A Minibinder for a Parvularcula Dihydroneopterin Aldolase/Epimerase Domain

We begin with a methionine, a flexible, greasy side chain that sits at the end of a helix in a neighbourhood full of arginines. It belongs to our target, a dihydroneopterin aldolase/epimerase domain-containing protein from Parvularcula. Every structure and every effect on binding that we discuss is inferred by computation, and none is measured.

Here is the target sequence: MIILPPLSQGTYAVFAEDLRLEMRLGVYPEERSPQPVRIDTVVIARRLGRGDGIEDVIDYNHLRDDALNLAEERHFGLQETFCETLIARLRMRPGVLGVIVETRKLTAFADIAAIGCHMERIDPDALAR

And here is the starting binder, 63 residues long: QELSDYFEDDGPDNEEAIEILLEVMDYLNAELDFEAQKELYEAYQNGDEEALEEFYEAYLAAQ

Folding the sequences together gives this model.
């Protein structure tokens, strides 16, 4: 579970928890084939408008779709690189002030539940003083 | 010029180009200029290098 830092007034967070996919991720030869990966994503944003429509906020489908699209585009050797790239793509979307991404390889070791990476990039203006 | 050099290497997904564009996005977010953010994002998605360079030049001029 991703824990949010205290956020400034006027910001909000949307999240996609426990996205499960098969993807190529890792530097070992057996990782050239897809493996089960869990991705958790939080986006911290400012509203784009004051109405009650999709154009007034970040579309939460982006959290799922950007992760799936990136996973399909290429084989990442490092969880760190995948996290960094996904964070940058989400940060480029209008109104986004911060992104937190966690990836977990679910089957890397039989005796470990997951081997994962947590990364975040959050504009200081999104954080409470 | 600097931004266009990075595009020639790996296109809009070049790491240095992305850091520059995020700097511009952060600036536009702080200015609450959401229409400009939408336009910049569209230029980025379309690989419109000329438009991206114009945004960066305007950003540098505003510093």
């Amino acid at each position: 579970m991703i824990i949010l830092p205290p956020l400034s007034q006027g910001t909000y967070a949307v999240f996609a928890e426990d996205l499960r996919l098969e993807m190529r991720l890792g530097v070992y030869p057996e990782e050239r084939s897809p493996q089960p990966v869990r991705i958790d994503t939080v986006v911290i944003a400012r509203r784009l408008g004051r109405g009650d429509g999709i154009e007034d906020v970040i579309d939460y489908n982006h959290l799922r779709d950007d992760a799936l699209n990136l996973a399909e585009e290429r084989h990442f050797g490092l969880q760190e690189t995948f996290c960094e790239t996904l964070i940058a793509r989400l940060r480029m979307r209008p109104g986004v002030l911060g992104v937190i991404v966690e990836t977990r390889k679910l089957t890397a070791f039989a005796d470990i539940a997951a081997i994962g990476c947590h990364m975040e990039r959050i504009d200081p203006d999104a954080l409470a003083r | 010029q600097e931004l266009s050099d990075y595009f020639e290497d790996d296109g809009p997904d070049n790491e240095e180009a992305i850091e520059i564009l995020l700097e511009v996005m952060d600036y536009l977010n702080a200015e609450l200029d959401f229409e400009a953010q939408k336009e910049l994002y569209e230029a980025y998605q379309n690989g419109d290098e000329e438009a991206l360079e114009e945004f960066y030049e305007a950003y540098l001029a505003a510093q």

The methionine is the target's Met92. Just before it comes Arg91, just after it a loop running from Arg93 to Val96, and nearby a second loop carrying Arg46 and Leu48. The binder meets this surface mainly with its second and third helices. We compare each variant with the parent sequence, meaning the best design so far. All mutations are in the binder.

Variant 1. We start in the third helix with Tyr41Trp. The tyrosine lies against the target's Met92, Arg93 and Pro94, and hydrogen-bonds to Arg93. The mutation is predicted to diminish binding. No reliable binding mode emerges, so we can only infer a reason: tryptophan is bulkier and lacks the hydroxyl, and this spot may suit tyrosine's particular shape and polarity.

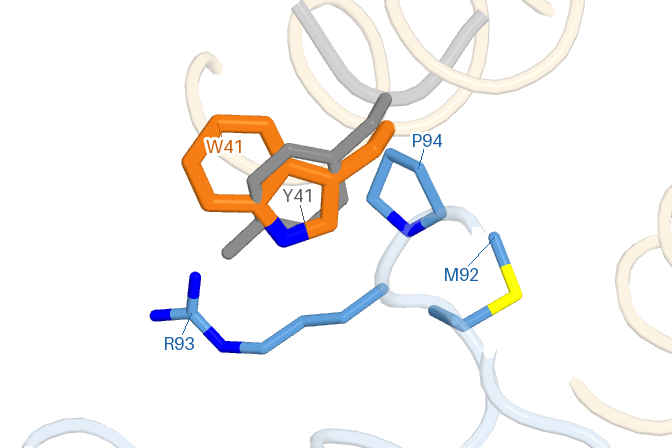
Tyr41Trp beside the target's Met92, Arg93 and Pro94, with the old side chain in gray, the new one in orange and target residues in blue. Throughout, dashed lines are the polar contacts of just the one model drawn; the discussion ignores those that don't recur across predictions.

Variant 2. Glu19Lys reverses a charge in the second helix, where the glutamate forms a salt bridge with the target's Arg121. Predicted binding is weaker. The lysine finds no lasting partner, and a positive charge is plausibly unwelcome so near an arginine.

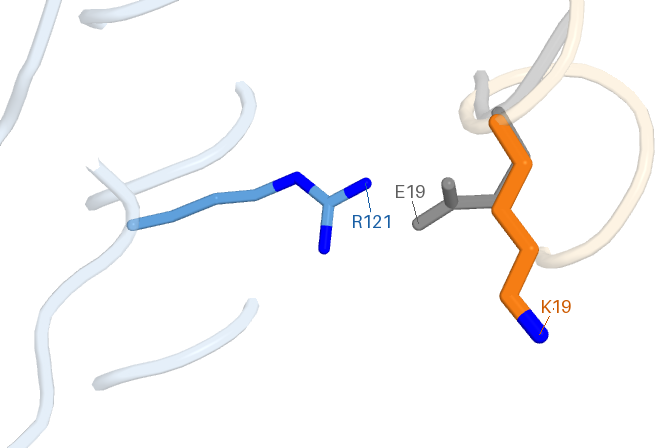
Glu19Lys with the target's Arg121.

Variant 3. Gln37Tyr replaces a third-helix glutamine that rests against the target's Pro94. The result is a large predicted loss, and the binder's placement becomes uncertain. Perhaps a rigid aromatic ring cannot fit as close to the target loop as a slender glutamine can.

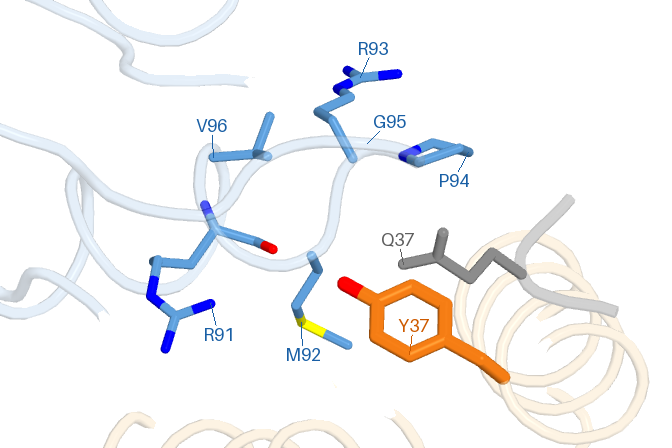
Gln37Tyr and the target stretch from Arg91 to Val96.

Variant 4. Now we pair Ile18Leu with Gln37Glu. Ile18, in the second helix, only grazes the target's Ala88, while Gln37 has its contact with Pro94. This variant is predicted to bind far more weakly, with no dependable model of the complex. Glutamate keeps glutamine's shape but adds a charge and cannot donate a hydrogen bond, which may matter beside a loop backbone. We cannot separate that from the leucine's effect.

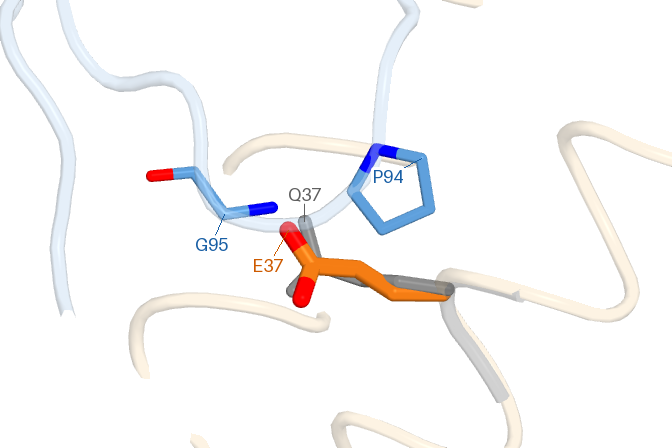
Gln37Glu near the target's Pro94 and Gly95, with the variant superimposed on the earlier design's pose.

Variant 5. Leu21Ile and Ala30Pro both fall in the second helix. Leu21 contacts the target's Met92, and Ala30 just brushes Arg46 and Asp125. Together they are predicted to destabilize the complex, and the binding mode is left unresolved. Isoleucine branches closer to the backbone and proline disrupts helical hydrogen bonding, so either could be responsible.

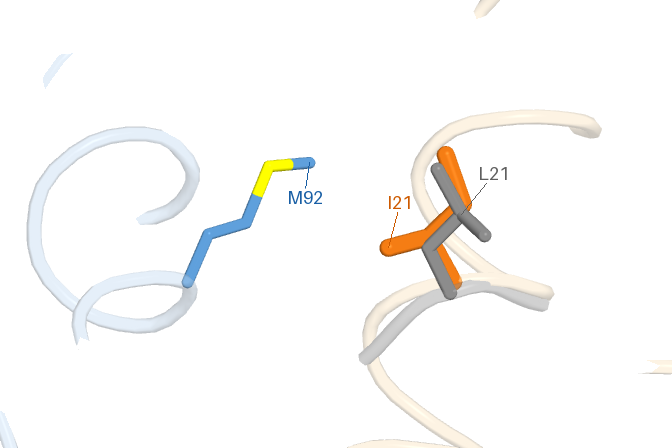
Leu21Ile next to the target's Met92.

Variant 6. Asn29Ile changes a second-helix residue that hydrogen-bonds to the target's Arg46, through backbone as well as side chain, and leans on Leu97. It is predicted to diminish binding sharply. We have no trustworthy structure to inspect, but isoleucine's side chain cannot hydrogen-bond, and this position probably calls for a small polar amide.

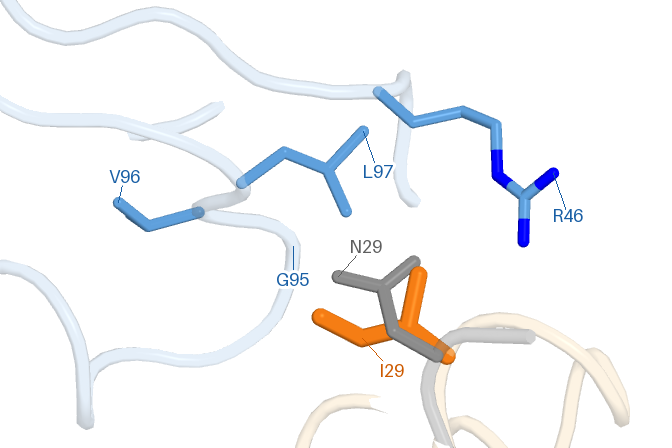
Asn29Ile among the target's Arg46, Gly95, Val96 and Leu97.

Variant 7. With Lys38Pro we alter a third-helix lysine that lies along the target's Pro94. Predicted binding is much weaker, and the binder finds no convincing position. Proline lacks the lysine's reach and may also distort the helix that presents Gln37 and Tyr41.

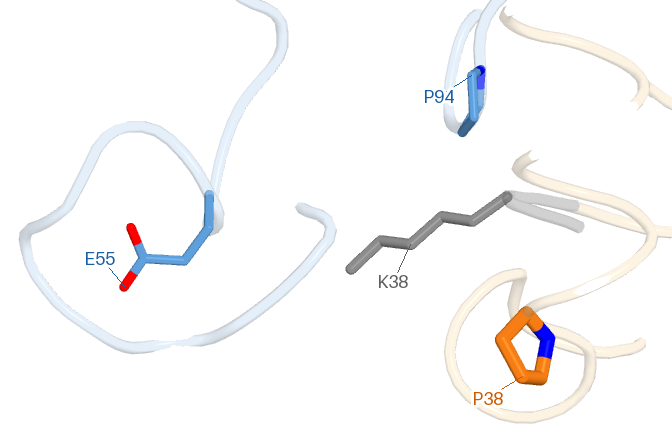
Lys38Pro with the target's Glu55 and Pro94, the variant overlaid on the earlier design's pose.

Variant 8. Asp13Gln sits in the loop before the second helix, where the aspartate makes a salt bridge with the target's Arg89. The mutation is predicted to boost binding, and this variant becomes the parent sequence. The glutamine has no persistent contact with the target, so the contacts do not explain the gain. That salt bridge appears to be dispensable.

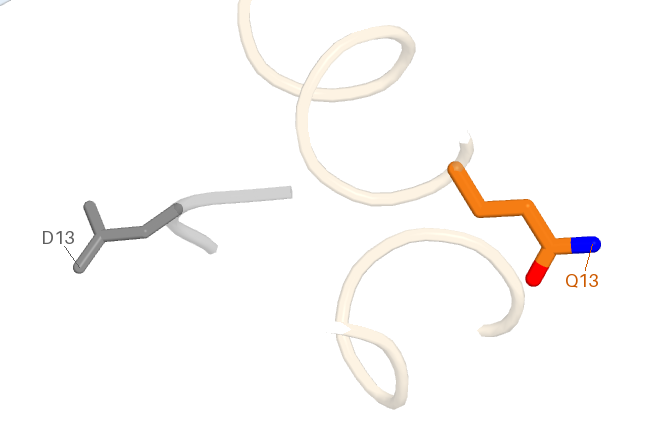
Asp13Gln, with the old binder placed on the new pose and no target residue close enough to draw.

Variant 9. Next we combine Leu32Tyr and Tyr41Val. Leu32, in the loop between the second and third helices, rests on the target's Arg46, and Tyr41 covers Met92, Arg93 and Pro94. We get a predicted loss. Tyr32 keeps the Arg46 contact and adds a hydrogen bond, and the binder's Asn29 now sits against Gly95, but Val41 hardly reaches Met92 and Pro94 and loses Arg93. The valine is the likelier cause, given that tryptophan also fares worse here, although the pair does not isolate it.

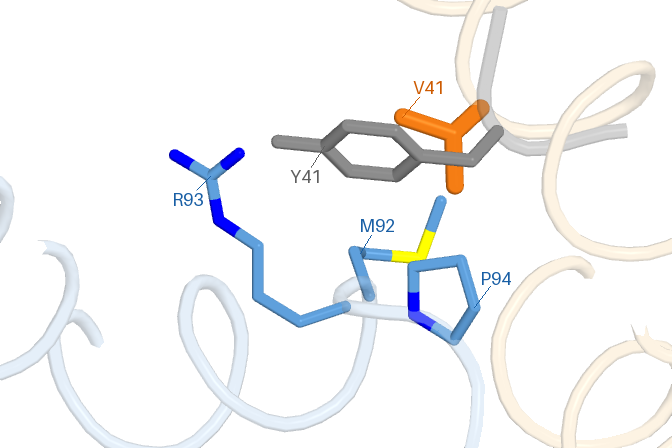
Tyr41Val facing the target's Met92, Arg93 and Pro94.

Variant 10. Leu32Gly, on its own, removes the side chain that lies on the target's Arg46. It is predicted to destabilize the complex severely. The glycine makes no stable contact, and its neighbours suffer too: Asn29 loses a hydrogen bond to Arg46, and Phe34 comes away from Arg46 and Gly95. A substantial side chain here probably holds this corner together, while glycine leaves the loop too flexible.

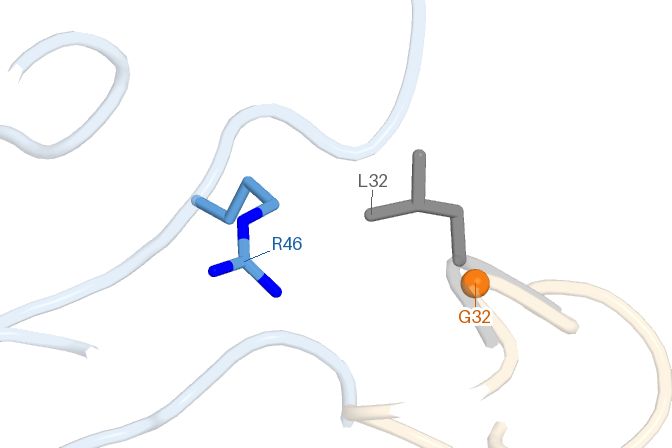
Leu32Gly with the target's Arg46.

Variant 11. Ala30Ser adds a hydroxyl to a residue at the fringe of the target's Arg46 and Asp125. The predicted loss is large. Serine does not engage the target, Asn29 loses its hydrogen bond to the Gly95 backbone, and Phe34 parts from Arg46 and Gly95. Serine, like the proline we saw here, favors helices less than alanine does, so the end of this helix may shift.

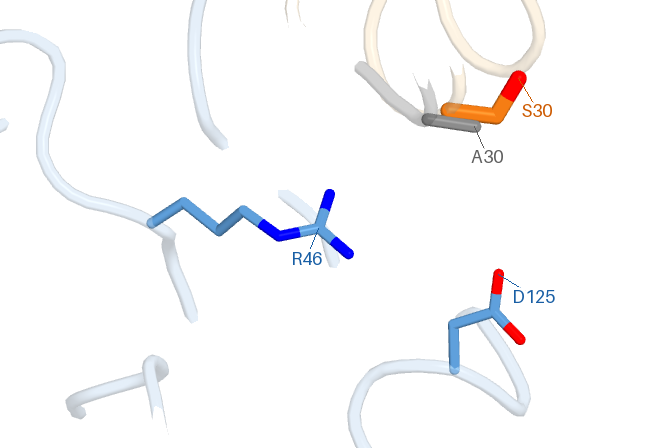
Ala30Ser near the target's Arg46 and Asp125.

Variant 12. Leu21His and Leu22Met change adjacent leucines of the second helix. Both touch the target's Met92, and Leu22 also meets Ala88 and Arg91. The pair is predicted to bind much more weakly, and no credible arrangement is found. A polar histidine may suit this greasy patch poorly, though the more flexible methionine could contribute as well.

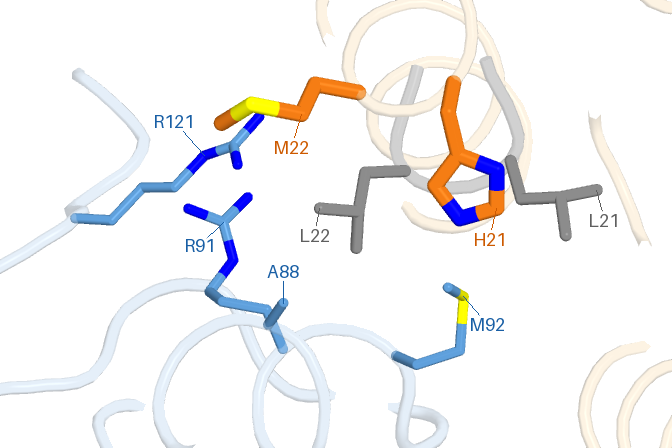
Leu21His and Leu22Met with the target's Ala88, Arg91, Met92 and Arg121, the variant superimposed on the earlier design's pose.

Variant 13. Glu2Thr takes us to the binder's N-terminus, where the glutamate has no regular contact with the target. Predicted binding is weaker. Threonine makes no contact either, yet Asn29 loses hydrogen bonds to the target's Arg46 and Gly95, and Phe34 slips off Gly95. Nothing local explains these distant changes.

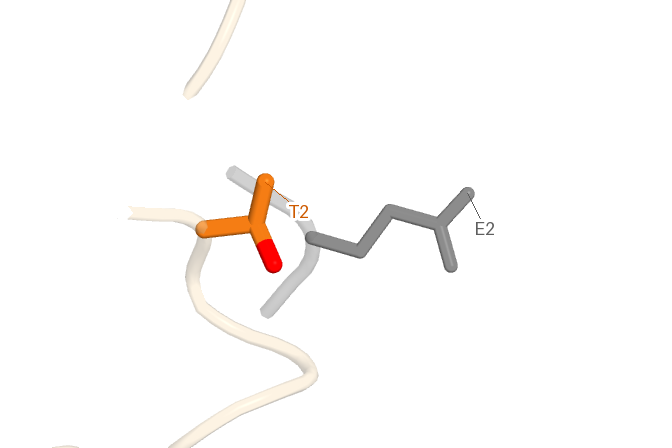
Glu2Thr, with no target residue near enough to be shown.

Variant 14. We turn to Asn29Trp with Phe34Tyr. In the parent sequence, Asn29 hydrogen-bonds to the target's Arg46 and to the backbone of Gly95 and Val96, and touches Leu97. Phe34, in the third helix, nestles against Arg46, Leu48 and Gly95. The combination is predicted to diminish binding greatly, leaving the complex poorly defined. Tryptophan is probably too large for the asparagine's niche, but the tyrosine's share is unknown.

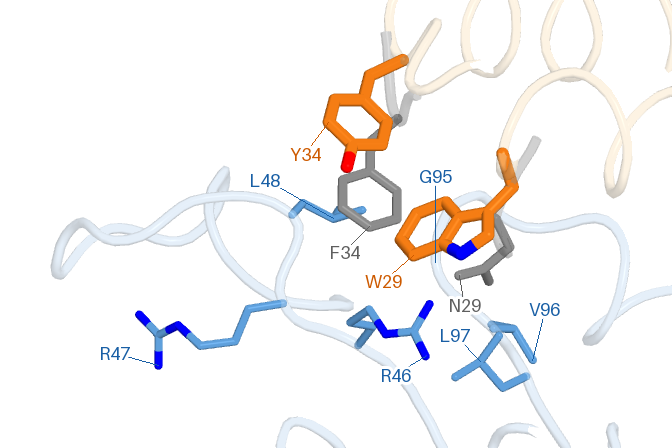
Asn29Trp and Phe34Tyr between the target segments Arg46 to Leu48 and Gly95 to Leu97.

Variant 15. Asn29Asp and Phe34Met revisit those positions, with their contacts to the target's Arg46 and Gly95 loops. Here too the predicted loss is large. Asp29 forms a salt bridge with Arg46 and still touches Leu97, but the hydrogen bonds to Gly95 and Val96 disappear, and Met34 retains only Arg46. Aspartate cannot donate to backbone carbonyls, and methionine lacks a broad ring, so both may cost more than the salt bridge repays.

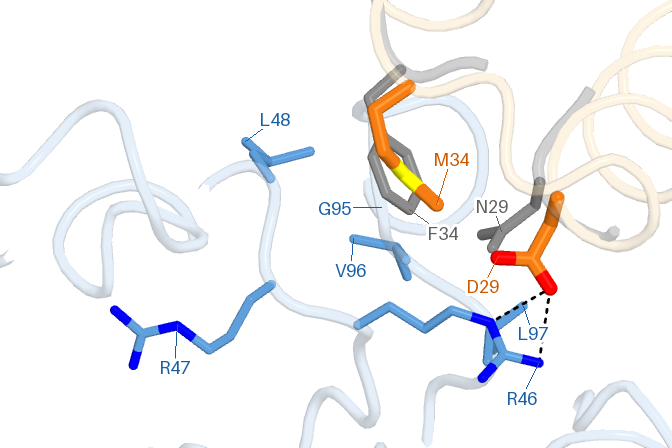
Asn29Asp and Phe34Met with the target's Arg46, Arg47, Leu48, Gly95, Val96 and Leu97.

Variant 16. Lys38Arg keeps the positive charge on the side chain that lies along the target's Pro94. It is predicted to destabilize the complex markedly. Arginine holds on to Pro94 and adds a hydrogen bond to the Glu55 backbone, but Asn29 and Phe34 both lose their contacts with Gly95. The bulkier tip may pull the binder out of register.

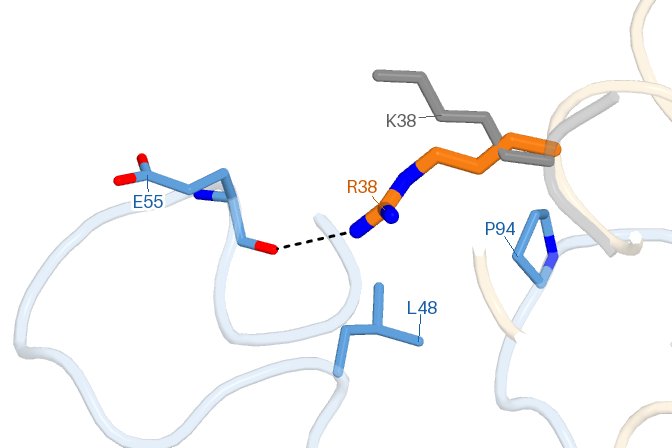
Lys38Arg with the target's Leu48, Glu55 and Pro94.

Variant 17. Met25Lys puts a charge in the middle of the second helix, where the methionine lies against the target's Met92. The variant is predicted to bind more tightly, and we carry it forward as the parent sequence. Lysine keeps the Met92 contact and hydrogen-bonds to the backbone of Arg91, Arg93 and Val96, while the binder's Leu40 now reaches Met92. Exposed carbonyls at the end of a helix suit a positive amino group, which probably explains the gain. It comes even though Glu19 loses its salt bridge with Arg121 and Asn29 loses hydrogen bonds to Arg46 and Gly95.

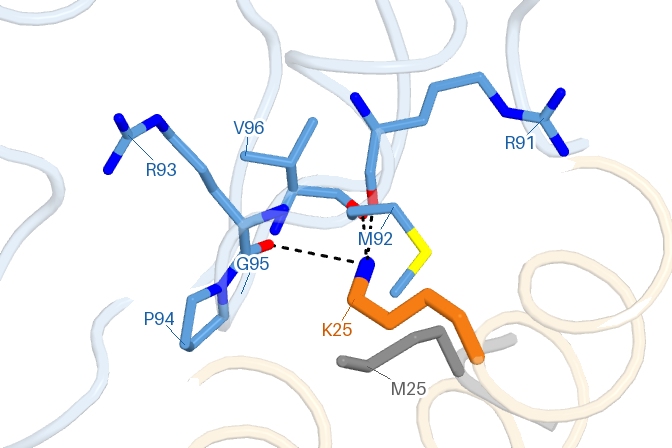
Met25Lys and the target residues from Arg91 to Val96.

Variant 18. Asp5Glu comes together with Glu15Leu. Asp5, in the first helix, has no consistent target contact, while Glu15, in the second, forms a salt bridge with the target's Arg74 and a hydrogen bond with Thr85. The pair is predicted to stabilize the complex, and both mutations enter the parent sequence. Glu5 stays out of contact, Leu15 lies against Glu84, and Phe34 touches Gly95 in this model. Leucine may help by avoiding a like charge beside Glu84 and favoring the helix, but we cannot credit either mutation alone.

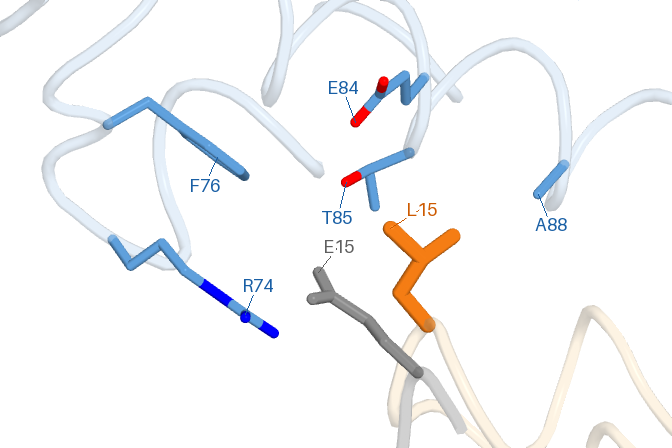
Glu15Leu with the target's Arg74, Phe76, Glu84, Thr85 and Ala88.

That variant is our best overall. It carries Asp5Glu, Asp13Gln, Glu15Leu and Met25Lys, its interface is modelled with confidence, and its predicted binding is far stronger than that of the starting binder.

Here is its sequence: QELSEYFEDDGPQNLEAIEILLEVKDYLNAELDFEAQKELYEAYQNGDEEALEEFYEAYLAAQ

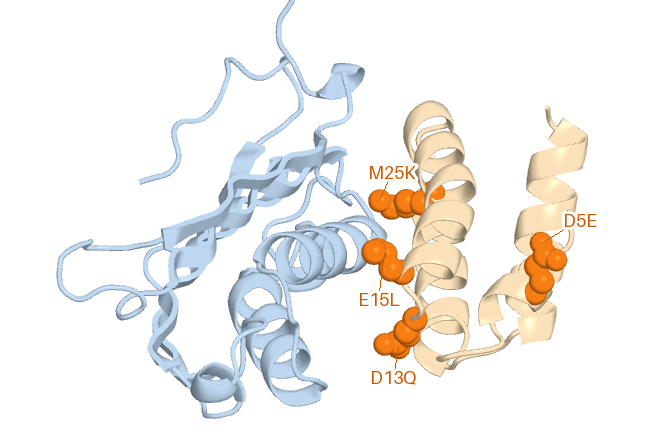
The whole final complex, with the target in pale blue, the binder in pale orange and the side chains that differ from the start as orange spheres.

So what does this target want? The predictions favor a largely hydrophobic collar around its Met92, supplied by the binder's Ile18, Leu21, Leu22, Leu40, Tyr41 and Tyr44. Within that collar they favor a lysine at position 25, whose tip can bond to the target backbone, with Asp26 pairing with the target's Arg91 alongside. The target's Pro94 region is best served by the binder's Gln37, Lys38 and Tyr41. Toward the target's Arg46, the preferred set is a small amide at position 29, alanine at 30, a substantial side chain such as leucine at 32 and phenylalanine at 34.

The predictions argue against extra bulk at positions 29, 37, 38 and 41, against proline or glycine in the contacting segments, and against a positive charge at 19. They also give little reason to chase salt bridges to the target's outlying arginines, since the best design does without those to Arg74, Arg89 and Arg121. What they favor is a close fit around Met92 and hydrogen bonds to the backbone beside it.